Scientist: A phenylalanine sits among aliphatic and acidic side chains on the strands of our target, an Sm domain-containing protein from Giardia intestinalis. The binder is an antibody Fv, numbered sequentially along each chain.

Target: MLQKEHLSSLIGSRVELIFTTGDKLMGTIEATDEYENILLTDVSVDNESFDRVLLSATKVTCYKVF

Starting Fv: VH: EVQLVQSGAEVKKPGESLRISCKGSGYKFKLYLIEWVRQMPGKGLEWMGDIILIADLITYSPSFQGHVTISADKSISTAYLQWSSLKASDTAMYYCARNPPVGDHRPGYWGQGTLVTVSS VL: DIVMTQTPLSLPVTPGEPASISCKSSQSLYNDDFGLEFLTWYLQKPGQSPQLLIYWASDRASGVPDRFSGSGSGTDFTLKISRVEAEDVGVYYCQNTLPGSHTFGQGTKLEIK

Co-folded model of the target and the binder:
């Protein structure tokens, strides 16, 4: 689980998020809110691309910054 | 082609259990959320809850919390809606939907609906 | 829960004429962290599953004709049909789509006079 202040410090960063399910998602953090929702752009997951994805970080176990 | 195919109509008695299904195909199932929506005969749409599949994050409407269970089996691209004890008031059409909160240019898709009839 | 109120509940229209449907929410659907209005519109044609028309208040879903447009912000939203066609008959629903709550309006039945 990520802290709000840490998430906001990553705005603009390209990240790979790893969920509690073991699934991975890469994207650029565009915005976050106080409820741990993250808006990502240029998202890549399982070789699929999405322009924008809104998801909850409450189930993220770890991440990599690029 | 993207499809959401729901299980067939059910006729049940009060107190019985039931699980209905929604199978997604033609897209990567785990990348989307699945919503469940009830439509009672002659009435409007009611949001029951959803599951964000990549996170296994389930949210229920307060009106349905504790009455239904939402789940999924991602290995077979299937979401479920389940009752442990049906009531006559559960008689309705039930839809699953995949909507665009993931991938903003993708079309929304709805299943064909599952009619559940609970007769006393 | 956020209450969604649609007006009118019944909307008889002459083909070729414009139509307008109002949706009001009990709380703002604007999220200033994301800059998005979390309001979605659907059409349910007779005997069919609902279909998505508009998301984020004003973005038209793929395949939806440009005679459909959404506008509004905060608590007040509008769906407009510039020229109603016979195929537009059905029930229109607005939906709050803020994370964690996805309540629907009561529906607006559009029918041909």
């Amino acid at each position: 689980m990520l802290q709000k202040e840490h998430l906001s410090s990553l705005i603009g960063s390209r990240v790979e998020l790893i969920f509690t399910t073991g699934d991975k998602l890469m994207g650029t953090i565009e915005a976050t809110d106080e409820y741990e929702n993250i808006l990502l752009t240029d998202v890549s997951v399982d070789n699929e691309s999405f322009d924008r994805v809104l998801l909850s970080a409450t189930k993220v176990t770890c991440y990599k910054v690029f | 082609e993207v499809q959401l195919v729901q299980s067939g109509a059910e006729v049940k008695k009060p107190g019985e259990s039931l699980r209905i299904s929604c199978k997604g195909s033609g897209y990567k199932f785990k990348l989307y959320l699945i919503e469940w929506v009830r439509q009672m005969p002659g009435k409007g749409l009611e949001w029951m809850g959803d599951i964000i599949l990549i996170a296994d994050l389930i949210t229920y409407s307060p009106s349905f919390q504790g009455h239904v269970t939402i789940s999924a089996d991602k290995s077979i691209s299937t979401a479920y809606l389940q009752w442990s004890s049906l009531k006559a008031s559960d008689t309705a059409m039930y839809y699953c939907a995949r909507n665009p909160p993931v991938g903003d240019h993708r079309p929304g898709y709805w299943g064909q609906g599952t009619l559940v009839t609970v007769s006393s | 829960d956020i209450v969604m109120t649609q007006t009118p509940l019944s909307l008889p229209v002459t083909p070729g004429e414009p139509a307008s449907i109002s949706c009001k929410s009990s709380q703002s659907l604007y999220n200033d962290d994301f800059g998005l209005e979390f309001l979605t519109w659907y059409l349910q044609k007779p005997g069919q599953s609902p279909q998505l028309l508009i998301y984020w208040a004003s973005d038209r879903a793929s395949g939806v004709p440009d005679r459909f447009s959404g506008s509004g912000s905060g608590t007040d939203f509008t769906l407009k049909i510039s020229r109603v066609e016979a195929e537009d008959v059905g029930v229109y629903y607005c939906q709050n789509t803020l994370p964690g709550s996805h309540t629907f309006g009561q529906g607006t039945k559009l029918e041909i006079k």

Colleague: Every structure and binding outcome here is a prediction, with no measured affinity behind it. Each variant is compared with the template, the best design so far.

Scientist: Heavy-chain I54 packs against target F19, D23 and L25, while heavy-chain G103 grazes target R52 and V53. What happens to binding with I54R+G103H?

Colleague: It likely goes down, and no reliable pose emerges. Arginine may suit that largely nonpolar patch poorly, though histidine could also be responsible.

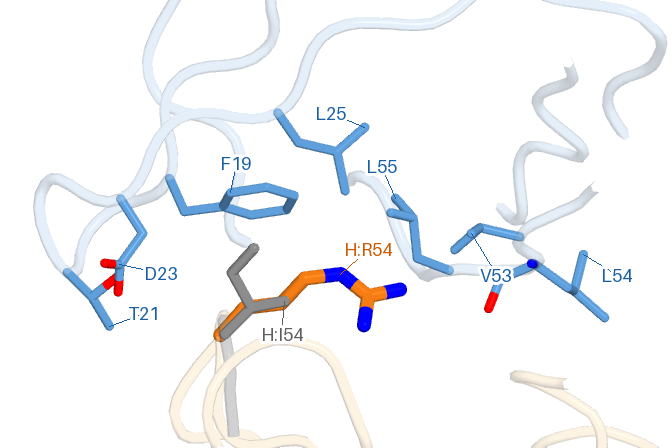
Heavy-chain I54R, overlaid on the earlier pose, with the old side chain gray, the new orange, and target residues including F19 and L25 blue. Only one of the repeated predictions is pictured each time, with dashes for its possible hydrogen bonds; the description keeps to bonds found in a majority of the models.

Scientist: Heavy-chain L31 touches target V45, E48 and F50; light-chain F34 covers target A31, T32, D33, N37, L39 and L54. How would L31I+F34L change the interaction?

Colleague: It should strengthen it, making this the template. Isoleucine trades target E48 for L25 and V53, while leucine keeps only target A31, T32 and D33. The branched isoleucine may fit the hydrophobic strands better, but neither substitution is isolated.

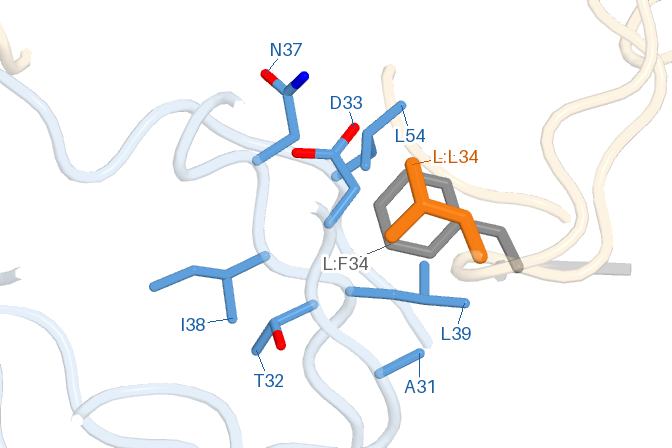
Light-chain F34L beside target A31, T32 and D33.

Scientist: Heavy-chain R106 touches target F50 and hydrogen-bonds to the S49 backbone; light-chain L34 meets target A31 through D33. Is R106G+L34A a poorer binder?

Colleague: Yes, it is predicted to be far poorer, without a dependable pose. Shortening both side chains probably removes support at two separate places.

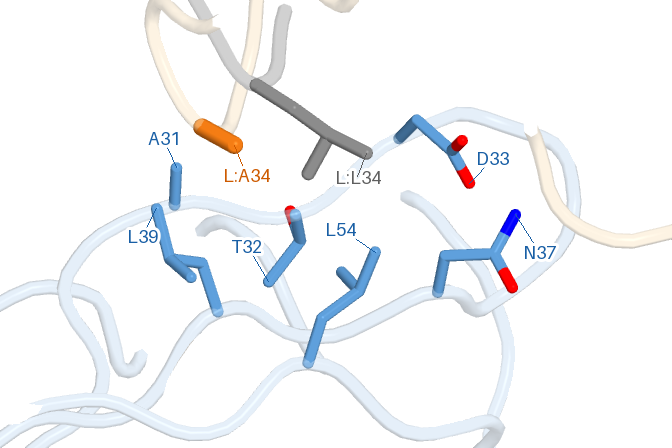
Light-chain L34A, overlaid on the earlier pose, near target A31, T32 and D33.

Scientist: Heavy-chain K30 forms salt bridges with target D23 and D46, and heavy-chain I54 contacts target F19, D23 and L25. Should I expect K30R+I54L to leave binding intact?

Colleague: Intact, by prediction, so the template stays. Arginine keeps both bridges, and leucine exchanges target L25 for V45. Heavy-chain K28 gains a salt bridge while K74 loses one, so these conservative changes plausibly balance.

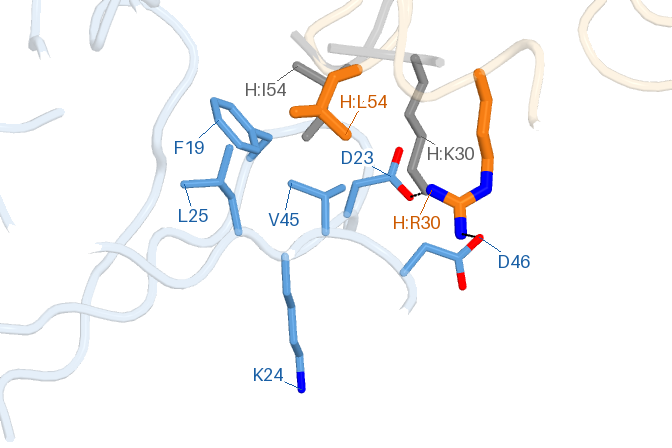
Heavy-chain K30R+I54L with target F19, D23, V45 and D46.

Scientist: Alongside K30's bridges, heavy-chain A55 touches target F19 and K59, and heavy-chain P101 meets the target L54 backbone. How would you classify K30H+A55Y+P101W?

Colleague: Predicted binding is unchanged, as is the template. Histidine hydrogen-bonds to target D46, tyrosine bonds to the target S56 backbone, and tryptophan reaches target L25, F50 and V53. Losing the salt bridges to target D23 may offset that added packing.

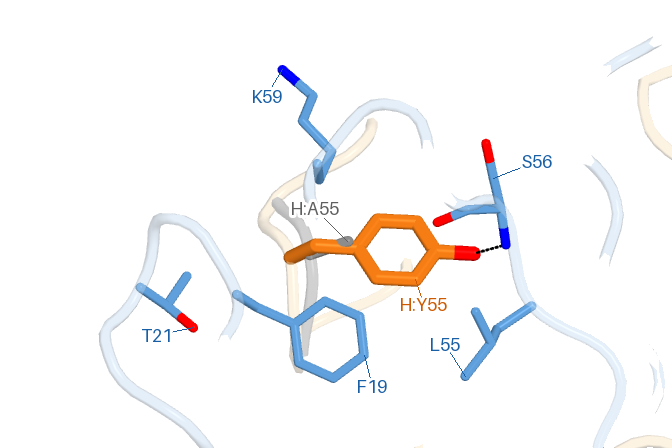
Heavy-chain A55Y near target F19, S56 and K59.

Scientist: Which direction does binding move with heavy-chain K30R + light-chain L34A, replacing the lysine at target D23 and D46 and the leucine at target A31 through D33?

Colleague: Sharply downward in the prediction, with no trustworthy pose. K30R was tolerated earlier and both L34A variants fare badly, suggesting alanine is too short to cover that patch.

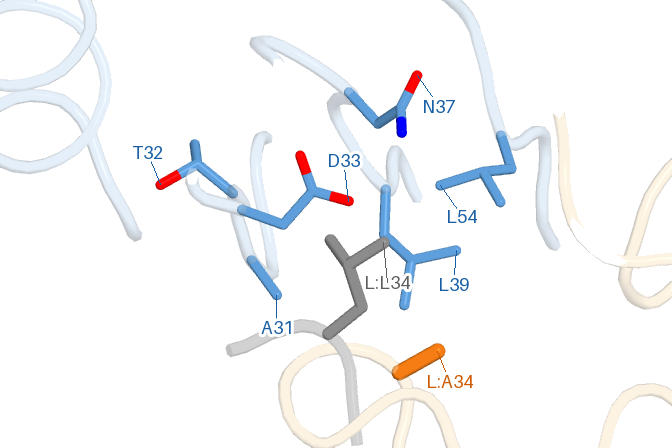
Light-chain L34A with target A31, T32 and D33.

Scientist: Heavy-chain Y32 rests on target F50, and heavy-chain L57 on target K59. What happens with Y32L+L57W?

Colleague: Binding likely drops. Tryptophan adds target T58, but the new leucine hardly reaches target F50. Lost contact between aromatic rings may outweigh the gain.

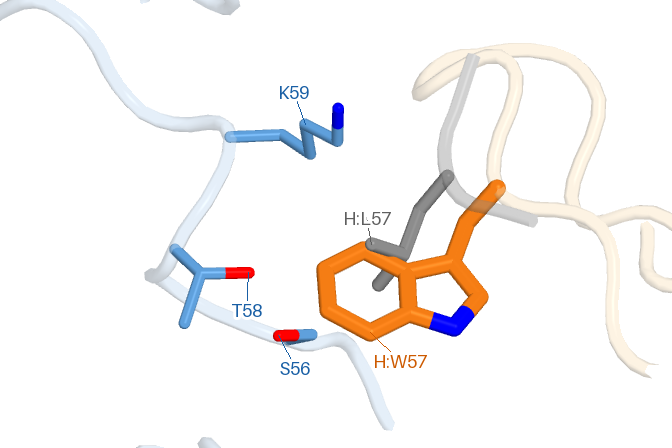
Heavy-chain L57W beside target S56, T58 and K59.

Scientist: Heavy-chain V102 touches target V53, while light-chain H102 makes no lasting contact. How would V102G+H102Y change the interaction?

Colleague: It is expected to strengthen it, giving a new template. Glycine skims target L54 through S56, and the new tyrosine has no consistent partner. Heavy-chain Y32 now hydrogen-bonds to target E48, and heavy-chain P101 meets target F50, though heavy-chain I54 and A55 lose some packing. Glycine may let CDR-H3 settle against the strand, but tyrosine could help indirectly.

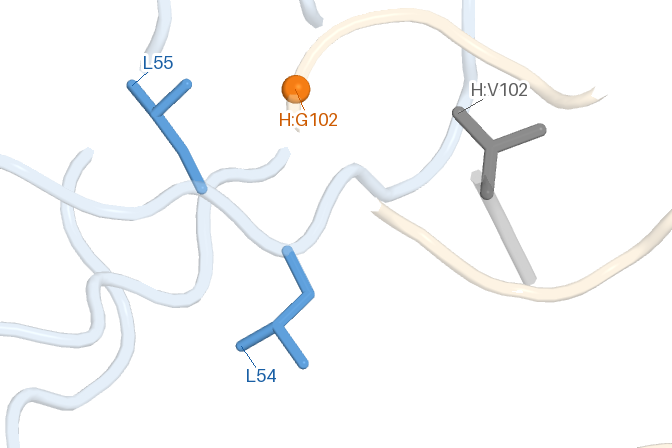
Heavy-chain V102G near target L54 and L55, with the old binder overlaid on the new pose.

Scientist: Heavy-chain I52 lacks a stable contact, and heavy-chain D104 hydrogen-bonds to the target L54 backbone. Is I52M+D104K a poorer binder?

Colleague: No, it is a better predicted binder and becomes the template. Methionine brushes target S56, lysine only grazes target L54, and heavy-chain P101 gains target V45. These contacts don't clearly explain the improvement.

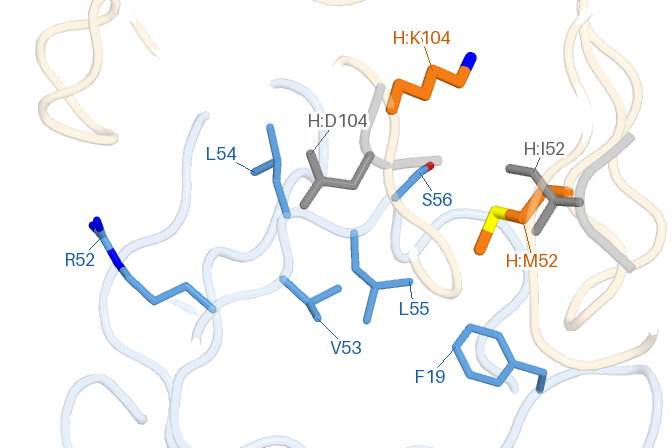
Heavy-chain I52M+D104K near target F19, L54 and S56.

Scientist: Heavy-chain K30 now bridges only to target D23, and heavy-chain H105 has no regular partner. Should K30Y+H105D change binding?

Colleague: It should leave it intact, and the template stays. Tyrosine lies against target D23 and hydrogen-bonds to D46, perhaps compensating for the lost charge pair. Aspartate just skims target L54.

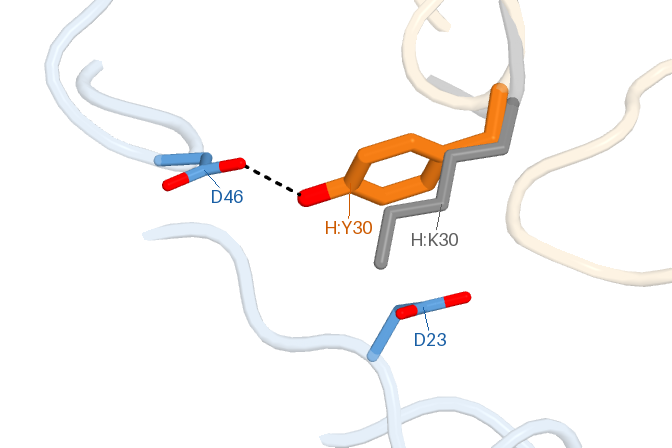
Heavy-chain K30Y beside target D23 and D46.

Scientist: Heavy-chain G102 skims target L54 through S56, and light-chain L36 touches target L39. How would you classify G102I+L36F?

Colleague: Predicted binding is greatly decreased. Phenylalanine keeps target L39, while isoleucine makes only glancing contacts. Heavy-chain Y32 and R106 lose hydrogen bonds to target E48 and R52. Added bulk may displace CDR-H3, though either substitution could contribute.

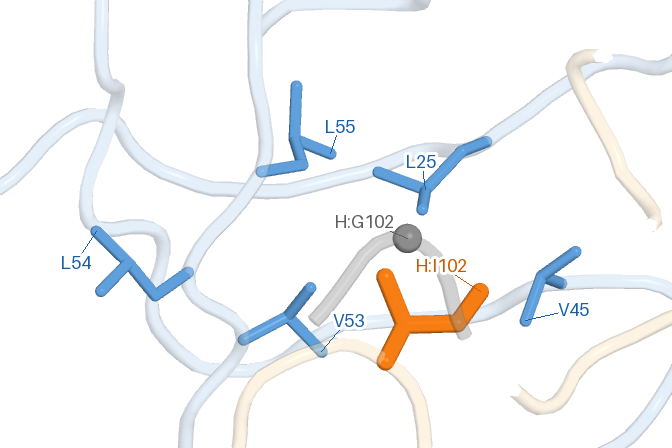
Heavy-chain G102I among target L25, V45, V53 and L54.

Scientist: In the heavy chain, K30 pairs with target D23, I54 touches target F19 and D23, and A55 meets target K59. Which way does binding move with K30R+I54L+A55S?

Colleague: Upward, by prediction, so this becomes the template. Arginine keeps the bridge, leucine adds target L25 and V45, and serine adds target F19. Fuller hydrophobic coverage may explain it. K30R+I54L was neutral on a different template, so serine cannot take sole credit.

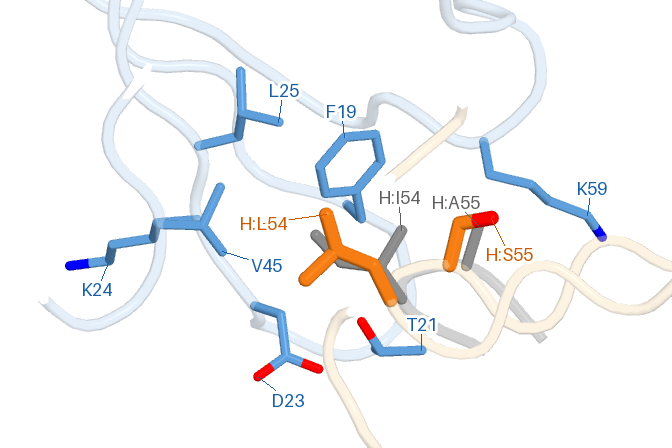
Heavy-chain I54L+A55S with target F19, L25, V45 and K59.

Scientist: Heavy-chain N99 makes no sustained contact, and heavy-chain P101 rests on target F50. What happens with N99G+P101L?

Colleague: Binding likely falls. Leucine meets target V53 instead, heavy-chain P100 leaves target F50, and heavy-chain R106 loses its bond to the target backbone. Both substitutions could make the loop too flexible.

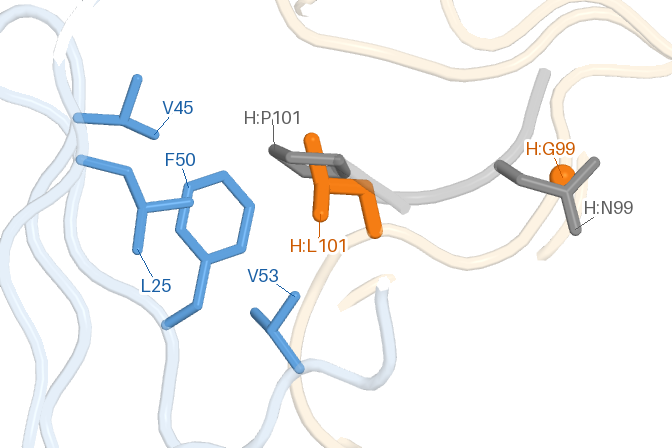
Heavy-chain N99G+P101L near target F50 and V53.

Scientist: Heavy-chain S55 touches target F19 and K59, and light-chain L36 touches target L39. How would S55W+L36Y change the interaction?

Colleague: It is predicted to weaken it greatly. Tryptophan leaves target F19 for L55 and S56, tyrosine hydrogen-bonds to target E30 and R52, and heavy-chain L54 loses target L25 and V45. Crowding is plausible. Heavy-chain 55 tolerated tyrosine earlier, whereas both variants with a ring at light-chain 36 fare badly, making that position a suspect.

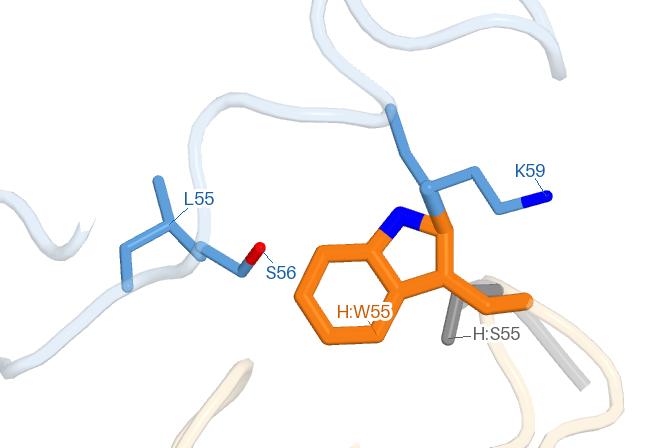
Heavy-chain S55W near target L55, S56 and K59, with the old binder overlaid on the new pose.

Scientist: Heavy-chain G103 bonds backbone to backbone with target L54; light-chain S101 has no persistent contact. Is G103S+S101Q a poorer binder?

Colleague: No, it is predicted to be equivalent, so the template stays. Serine still hydrogen-bonds to that backbone and glutamine finds no steady partner, which probably preserves the interface.

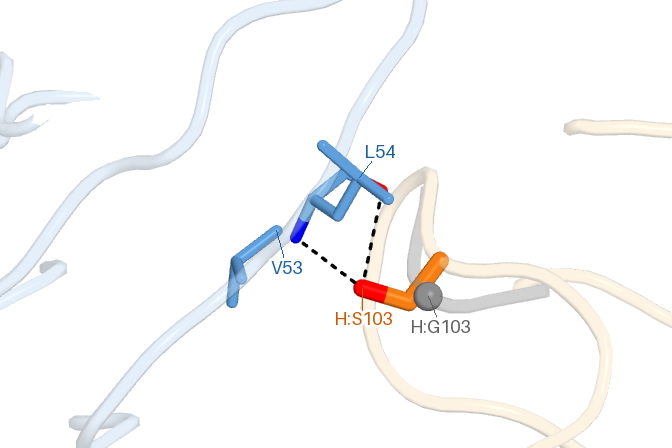
Heavy-chain G103S beside target V53 and L54.

Scientist: Which design is best overall?

Colleague: The one carrying heavy-chain K30R+L31I+I52M+I54L+A55S+V102G+D104K and light-chain F34L+H102Y. It is predicted to bind far better than the start, with a confidently modelled interface.

Final Fv: VH: EVQLVQSGAEVKKPGESLRISCKGSGYKFRIYLIEWVRQMPGKGLEWMGDIMLLSDLITYSPSFQGHVTISADKSISTAYLQWSSLKASDTAMYYCARNPPGGKHRPGYWGQGTLVTVSS VL: DIVMTQTPLSLPVTPGEPASISCKSSQSLYNDDLGLEFLTWYLQKPGQSPQLLIYWASDRASGVPDRFSGSGSGTDFTLKISRVEAEDVGVYYCQNTLPGSYTFGQGTKLEIK

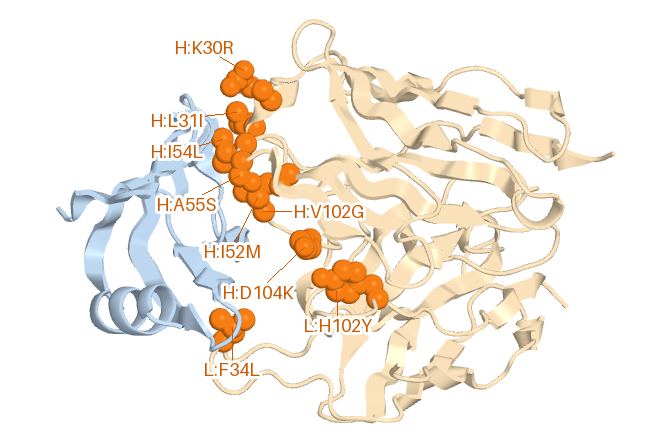
The final complex, with the target pale blue, the binder pale orange, and side chains differing from the start as orange spheres.

Scientist: What does this target want from a binder?

Colleague: The predictions favor aliphatic side chains at heavy-chain 31 and 54, covering target F19, L25, V45 and F50, with heavy-chain Y32, P100 and P101 gathered around that last ring. Heavy-chain K28 and R30 meet the target's acidic D46 and D23, though position 30 also accepts neutral hydrogen-bonding groups. Small residues are favored at heavy-chain 55, 102 and 103, with 103 and R106 bonding to the target backbone. Light-chain 34 and 36 favor leucines, against target A31 through D33 and L39.

Because substitutions come in groups, the cautions are inferences. The predictions argue against alanine at light-chain 34, rings at light-chain 36, arginine at heavy-chain 54, losing the ring at heavy-chain 32, bulk at heavy-chain 102, and loosening the proline segment of CDR-H3.